# Side-chain replacements in a nanobody against an acyltransferase

The target was an acyltransferase from Alphaproteobacteria.

Target sequence: MLATYGGAIRIEDHVSVNPYSVLYGHGGLDVGEGTRIAAHVVVVPANHGIEPDAPIRVQPMITRGIRIGADVWIGAGVRILDGAEIVPGCVLAAGAVVLPSLRTEPMGIYGGVPARRIGSRIKPEEAP

Starting nanobody, numbered sequentially along the chain: EVQLQESGGGLVQAGGSLRLSCAASGSIDSKYAMGWYRQAPGKQREVVAVIWSRGETYYVDSVKGRFTISRDNAKNTVYLQMNSLKPEDTAVYYCNVIKMGPPLKVEWGKGTLVTVSS

In silico complex, binder last:
Amino acid sequence: MLATYGGAIRIEDHVSVNPYSVLYGHGGLDVGEGTRIAAHVVVVPANHGIEPDAPIRVQPMITRGIRIGADVWIGAGVRILDGAEIVPGCVLAAGAVVLPSLRTEPMGIYGGVPARRIGSRIKPEEAP
Amino acid sequence: EVQLQESGGGLVQAGGSLRLSCAASGSIDSKYAMGWYRQAPGKQREVVAVIWSRGETYYVDSVKGRFTISRDNAKNTVYLQMNSLKPEDTAVYYCNVIKMGPPLKVEWGKGTLVTVSS
Repeated sequence: MLATYGGAIRIEDHVSVNPYSVLYGHGGLDVGEGTRIAAHVVVVPANHGIEPDAPIRVQPMITRGIRIGADVWIGAGVRILDGAEIVPGCVLAAGAVVLPSLRTEPMGIYGGVPARRIGSRIKPEEAP
Repeated sequence: EVQLQESGGGLVQAGGSLRLSCAASGSIDSKYAMGWYRQAPGKQREVVAVIWSRGETYYVDSVKGRFTISRDNAKNTVYLQMNSLKPEDTAVYYCNVIKMGPPLKVEWGKGTLVTVSS
């Protein structure tokens, strides 16, 4: 786990992080209680500037941060990019790429590249 | 085993306020989430606000800054303070409890109607 650029990593109780996962804290990273992070997950709370008038290596980092709520299941090989907010109870299906534009809802299931809603943990037959 | 009863709904003019309450009968572990969902005529039920046992909250964007969710664990009660109400807030409001253990279980209330007139 590596945090630079004024960021911090905060990990609540009962979080698991499986092998080969990389958690950066550049713009800040919060991981809520009980969240399960599978293998080969990459969480990057930073971007490089990509303005066309300068080489990327000299452009400043953009650091919005990433917030991951409680009771989230992050499948193997998931990539979570700067500015993403994953609200509590979500599932990120294996291999998903989570952009900051994704609007998550509690208990939602998201997958794909880029990730989009594919379901919910709340089953239709259990609703009124 | 848990029953939920909403109260506090009614008719209010735009710009007004209402406070919804939801009391649970039965035992609720303080580690469970409680929330408010709403369903407008002809629409799917949508999340409004959720509060987790340690106080973390979620609000749908359309209500941020106007609605406040809170809970009283001693009374097994969740509240929704609704300020600056708009006609598009008109819906049946449902309380729920989300039990996070295996398996995940959701218990729903019967709903309380909120009508916001222009």

All structures and outcomes below were predicted by computation, not measured in an assay.

## CDR2 and the target loops around Pro88 and Pro106

In silico, the affinity of W52F+R54K+Y58F improved over the starting design. Binder Phe52 kept the tryptophan's packing against target Pro88 and Pro106, while Phe58 added target Glu105 to the tyrosine's contacts with Val87 and Pro106. The salt bridge from position 54 moved from target Glu33 to Glu12. Plain phenyl rings may have suited these nonpolar side chains, but no single replacement could be credited. This variant became the reference, the best design so far.

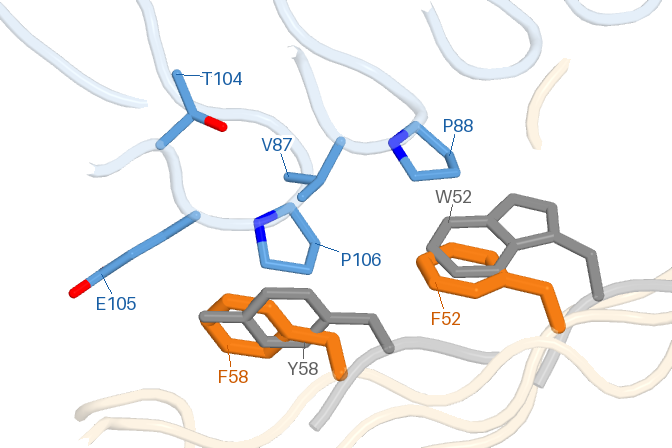
Y58F and W52F beside target Val87, Pro88 and Pro106, with old side chains gray, new ones orange and target residues blue. In every panel, a dashed line is a polar contact in that particular model; some don't hold up in repeat predictions, and the text doesn't count them.

The predicted effect of F52W+F58Y+V106T was unfavorable for binding. The restored rings kept the same partners, but binder Thr106 only grazed target Ile122, against which valine had packed, and binder Lys54 lost its bridge to target Glu12. A hydroxyl beside isoleucine may have been costly, although the ring changes could also have contributed. The reference stood.

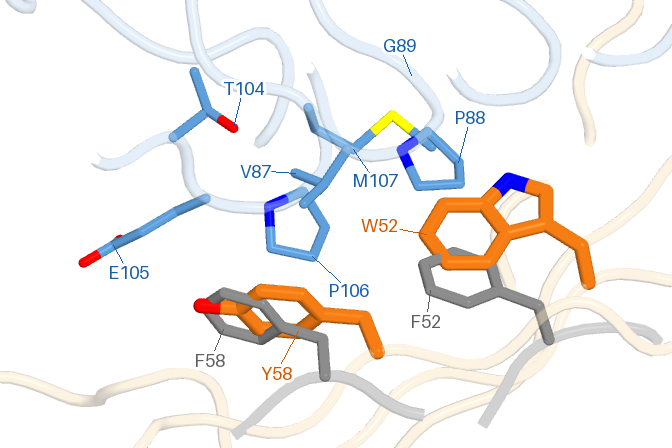
F58Y and F52W near target Val87, Pro88, Glu105 and Pro106.

E56W seemed to help predicted binding. In the reference, binder Glu56 had only brushed target Pro88, whereas Trp56 lay across target Arg67 to Gly69 and Glu85 to Pro88. Binder Phe52 also reached target Val87, and binder Arg45 hydrogen-bonded to the backbone of target Glu125. The broad indole probably covered surface that glutamate had left exposed. Trp56 was carried forward.

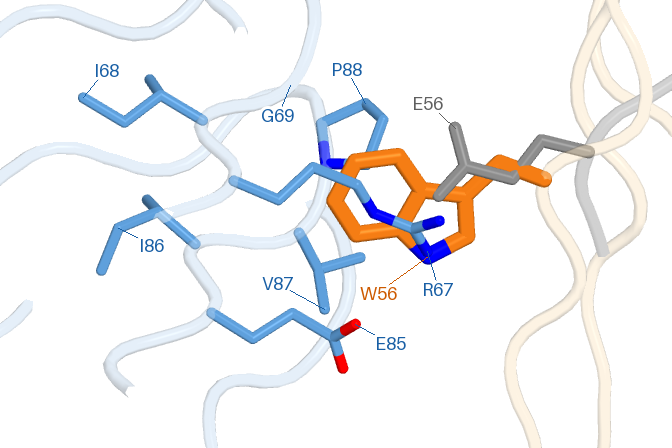
E56W with target Arg67 to Gly69 and Glu85 to Pro88.

## CDR2 and the CDR3 contacts around target Met107

V50L+F52W+L104Y probably left the binder holding the target far less tightly, according to the prediction. Binder Tyr104 still touched target Met107, exchanged leucine's packing on Arg121 for a hydrogen bond, and made a backbone hydrogen bond with target Lys123. Binder Leu50 stayed on target Pro106. However, the pose shifted: position 52 lost target Val87, Trp56 lost target Arg67 and Glu85, and Arg45 lost its hydrogen bond. Added bulk may have displaced CDR2, and the variant was dropped.

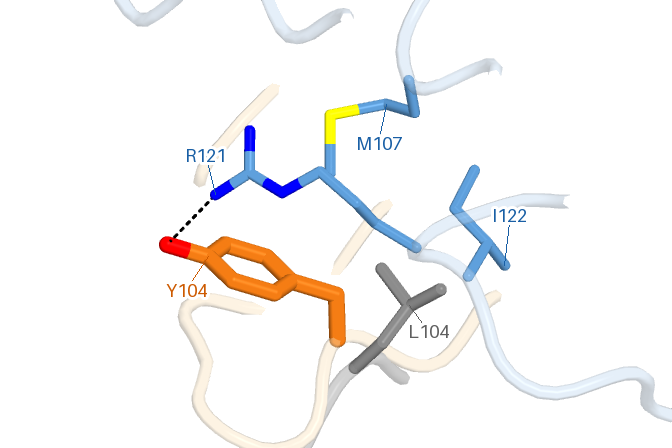
L104Y near target Met107, Arg121 and Ile122, with the old binder laid onto the new pose.

F52L appeared strongly detrimental to modelled binding. Leucine retained target Pro88 but gave up Val87 and Pro106. Binder Trp56 also lost target Glu85 and Ile86, and binder Asp61 lost its salt bridge to target Arg103. Phenylalanine, which was retained, apparently spanned the two target loops in a way that the smaller side chain could not.

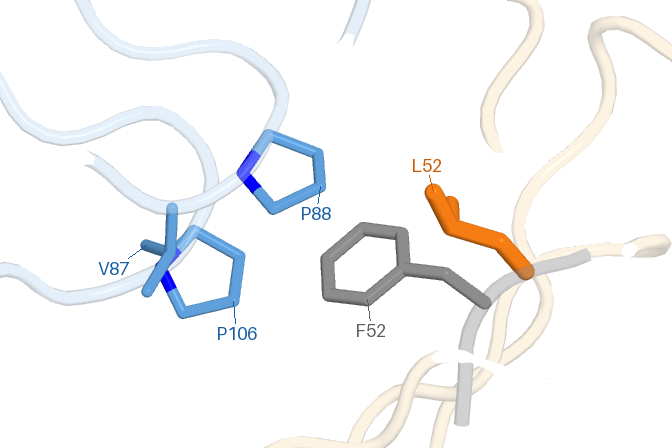
F52L beside target Val87, Pro88 and Pro106.

The computed affinity of K54R+I98P+L104F declined sharply relative to the reference, which stayed in place. Binder Lys54 had paired with target Glu12, Ile98 had skimmed target Met107 and Ile122, and Leu104 had rested on target Met107 and Arg121. The variant could not be placed reliably, so no new contacts explained the loss. Proline might have distorted the base of CDR3, but it was never tested alone.

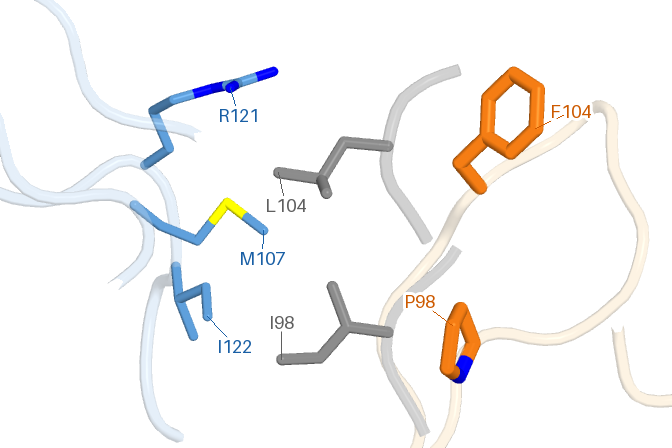
L104F and I98P near target Met107, Arg121 and Ile122, with the variant laid onto the earlier design's pose.

For I98V, the predicted effect on binding was unfavorable. Valine packed against target Met107, whereas isoleucine had made only glancing contact with Met107 and Ile122. These contacts did not account for the decline. The binder kept Ile98.

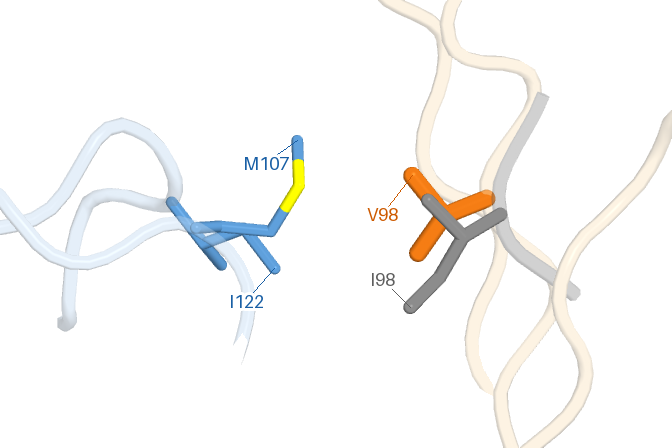
I98V beside target Met107 and Ile122.

## The aromatic face of CDR2 and neighboring CDR1

F58M seemed to hurt predicted binding severely. Binder Phe58 had rested against target Val87, Glu105 and Pro106, but with methionine no dependable arrangement of the complex emerged. Because methionine is also hydrophobic, the result suggested that the flat, rigid shape of the ring mattered. Phe58 stayed.

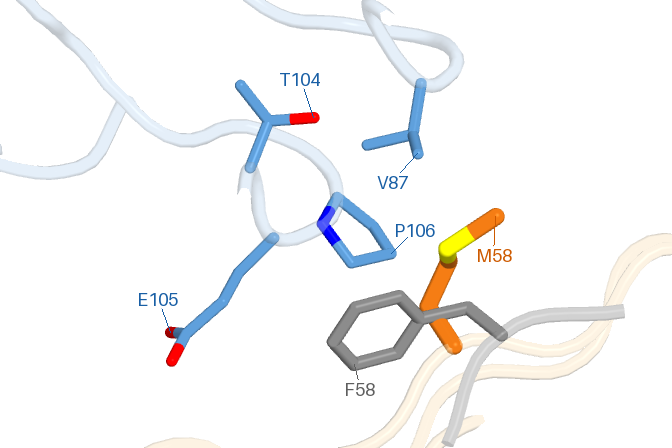
F58M with target Val87, Thr104, Glu105 and Pro106.

K31H+V50G+W56E was expected to leave the binder attached far less tightly, and was discarded. Binder Lys31 had scarcely reached target Glu33, but Val50 had packed on target Pro106 and Trp56 had covered the patch around target Arg67 and Pro88. The variant's position was uncertain. Losing both packing side chains was a plausible cause, though their shares could not be separated.

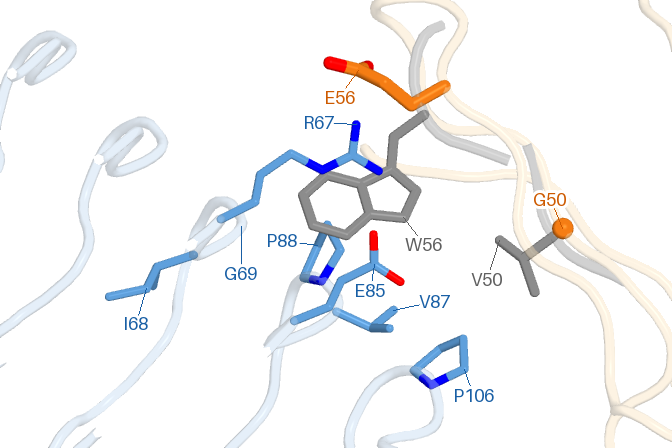
W56E and V50G near target Arg67, Pro88 and Pro106, with the variant laid onto the earlier design's pose.

K54Y+F58Q+I98V appeared highly detrimental to computed binding and was not kept. It removed the charge that had paired with target Glu12 and the ring that had met target Val87, Glu105 and Pro106, and no trustworthy pose resulted. The loss agreed with those for F58M and I98V, while the part played by binder Tyr54 remained unknown.

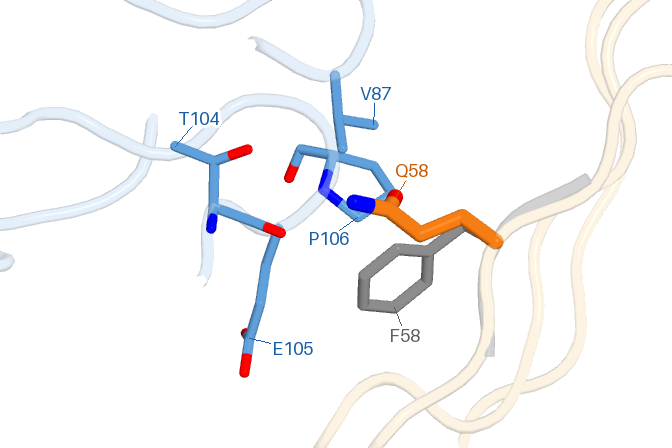
F58Q near target Val87, Glu105 and Pro106, with the variant laid onto the earlier design's pose.

In silico, the affinity of Y32H+W56E+F58Y fell far below that of the reference. Binder position 32 made no stable contact either way, and Tyr58 kept the phenylalanine's partners. Glu56, however, retained only target Pro88 from the tryptophan's patch, while binder Phe52 lost target Val87 and Arg45 lost its hydrogen bond. Given the earlier gain from E56W alone, removal of the indole was the likeliest cause. The reference was unchanged.

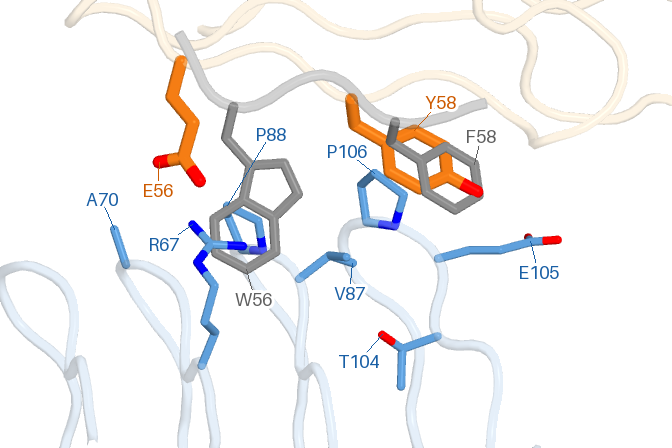
W56E and F58Y with target Arg67, Val87, Pro88 and Pro106.

The predicted effect of Y32H alone was neutral for binding. Neither ring touched the target consistently. Binder Trp108 gained packing on target Pro128, while binder Arg45 lost its bond to target Glu125. Histidine was not adopted here, but its harmlessness pointed to the CDR2 replacements as the source of the preceding loss.

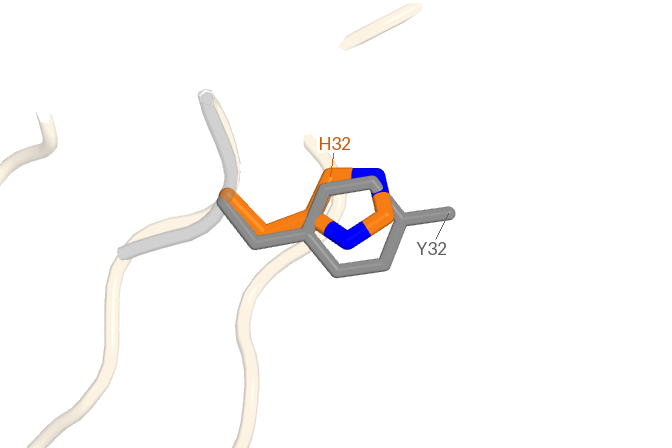
Y32H, with no target residue close enough to be drawn.

## The packing core and its periphery

V50W+W56Q+V106W seemed to damage modelled binding badly and was set aside. Binder Val50 and Val106 had packed on target Pro106 and Ile122, respectively, and Trp56 had covered its broad patch. Tryptophans may have crowded the valine sites while glutamine covered less surface, but without a reliable pose this remained conjecture.

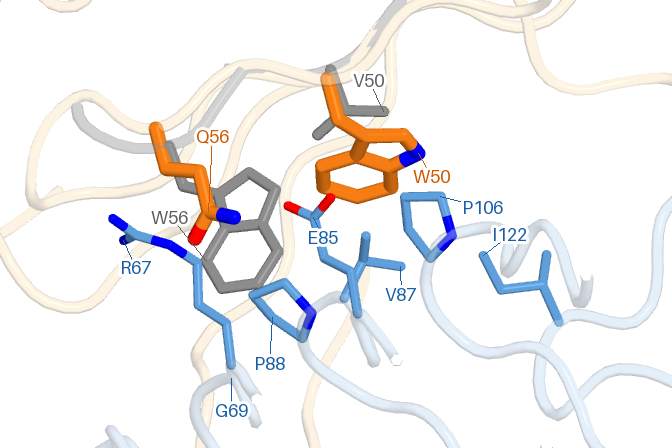
W56Q and V50W near target Arg67, Glu85, Pro88 and Pro106.

Y32H+T57I+P103N was predicted to leave the binder gripping the target more tightly. None of these positions made lasting target contact before or after. Elsewhere, target Asp71 lost its packing with binder Met100 and gained a hydrogen bond from the backbone of binder Gly101, while binder Arg45 lost its bond to target Glu125. Removing proline may have let CDR3 adjust, but neither P103N nor T57I was isolated. All three replacements entered the reference.

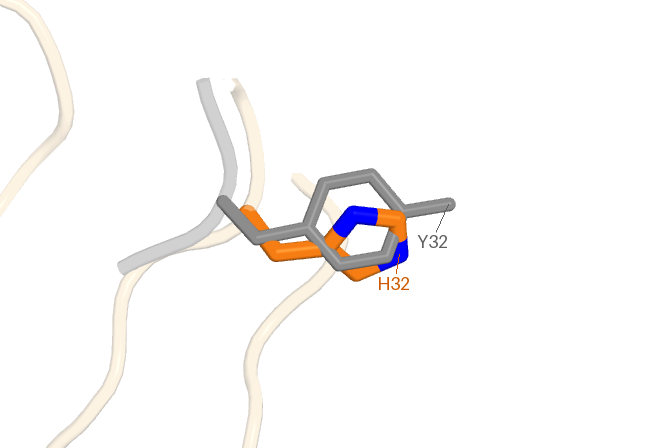
Y32H, shown without target residues because none lay near enough.

F58L+I98V+L104K appeared very detrimental to predicted binding against this new reference, and was rejected. No credible pose was obtained. Leucine lacked the ring that had lain on target Val87, Glu105 and Pro106, and I98V had already been unfavorable alone. Binder Lys104 also brought a positive charge where leucine had packed on target Met107 and Arg121, possibly repelling the arginine.

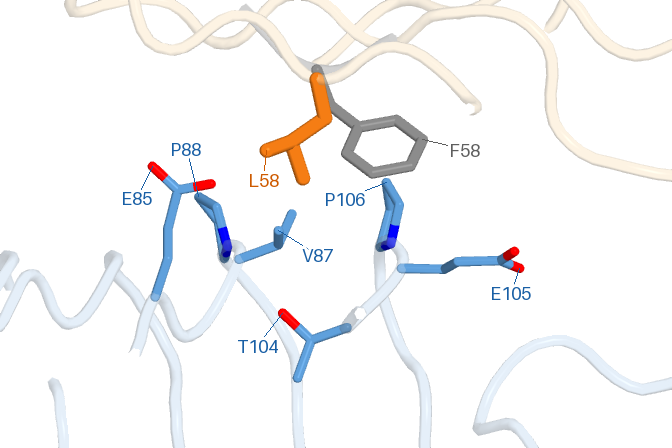
F58L near target Val87, Glu105 and Pro106, with the variant laid onto the earlier design's pose.

The computed affinity of F52E declined steeply relative to the reference. Like leucine before it, glutamate kept only target Pro88, losing Val87 and Pro106. Binder Phe58 also lost target Val87, and binder Met100 traded target Met107 for Asp71. A carboxylate probably fitted poorly among these nonpolar side chains, and Phe52 was retained.

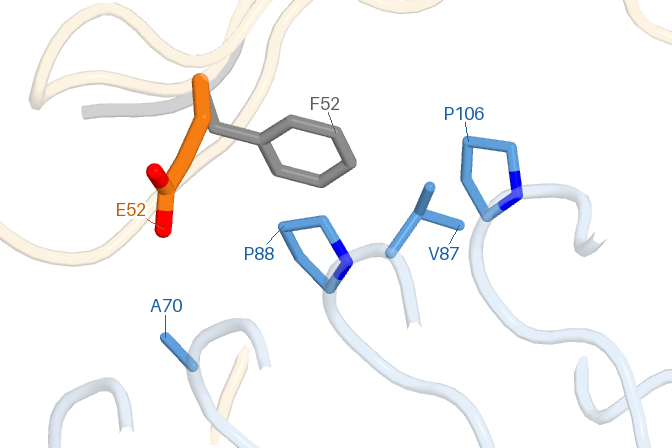
F52E beside target Ala70, Val87, Pro88 and Pro106.

## The interface as a whole

The best design combined Y32H+W52F+R54K+E56W+T57I+Y58F+P103N. Its predicted binding was far better than that of the start, and its interface was modelled with confidence.

Final sequence: EVQLQESGGGLVQAGGSLRLSCAASGSIDSKHAMGWYRQAPGKQREVVAVIFSKGWIFYVDSVKGRFTISRDNAKNTVYLQMNSLKPEDTAVYYCNVIKMGPNLKVEWGKGTLVTVSS

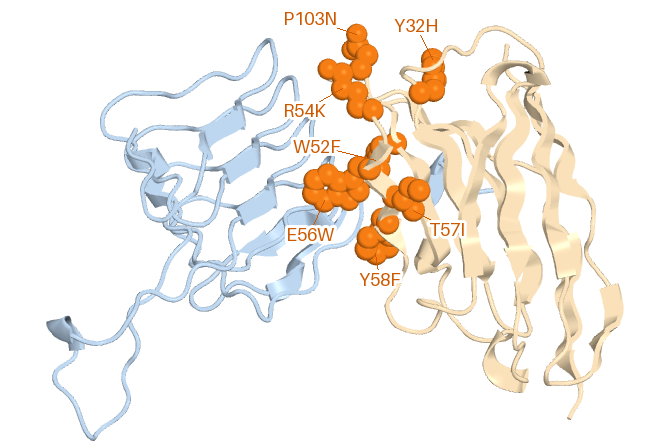
The whole final complex, with the target pale blue, the binder pale orange and side chains that differ from the start as orange spheres.

The predictions favored an aromatic CDR2 face: Phe52 bridging target Val87, Pro88 and Pro106, Phe58 against target Val87, Glu105 and Pro106, and Trp56 across target Arg67 to Gly69 and Glu85 to Pro88. Nonpolar binder residues surrounded it, with Val47 and Val50 on target Pro106, Met100 and Leu104 on target Met107, and Val106 on target Ile122. Isoleucine was preferred to valine at binder position 98.

Polar contacts completed the model, although none was tested alone. Binder Lys54 paired with target Glu12 and Glu33, binder Asp61 with target Arg103, and the backbone of binder Gly101 with target Asp71.

Above all, the predictions disfavored giving up a ring at binder position 52, 56 or 58, and at 52 and 58 even aliphatic hydrophobic substitutes fared badly. Less certainly, because the evidence came from combined replacements, they also disfavored resizing Val50, placing proline at 98, or putting bulkier or polar side chains at 104 and 106.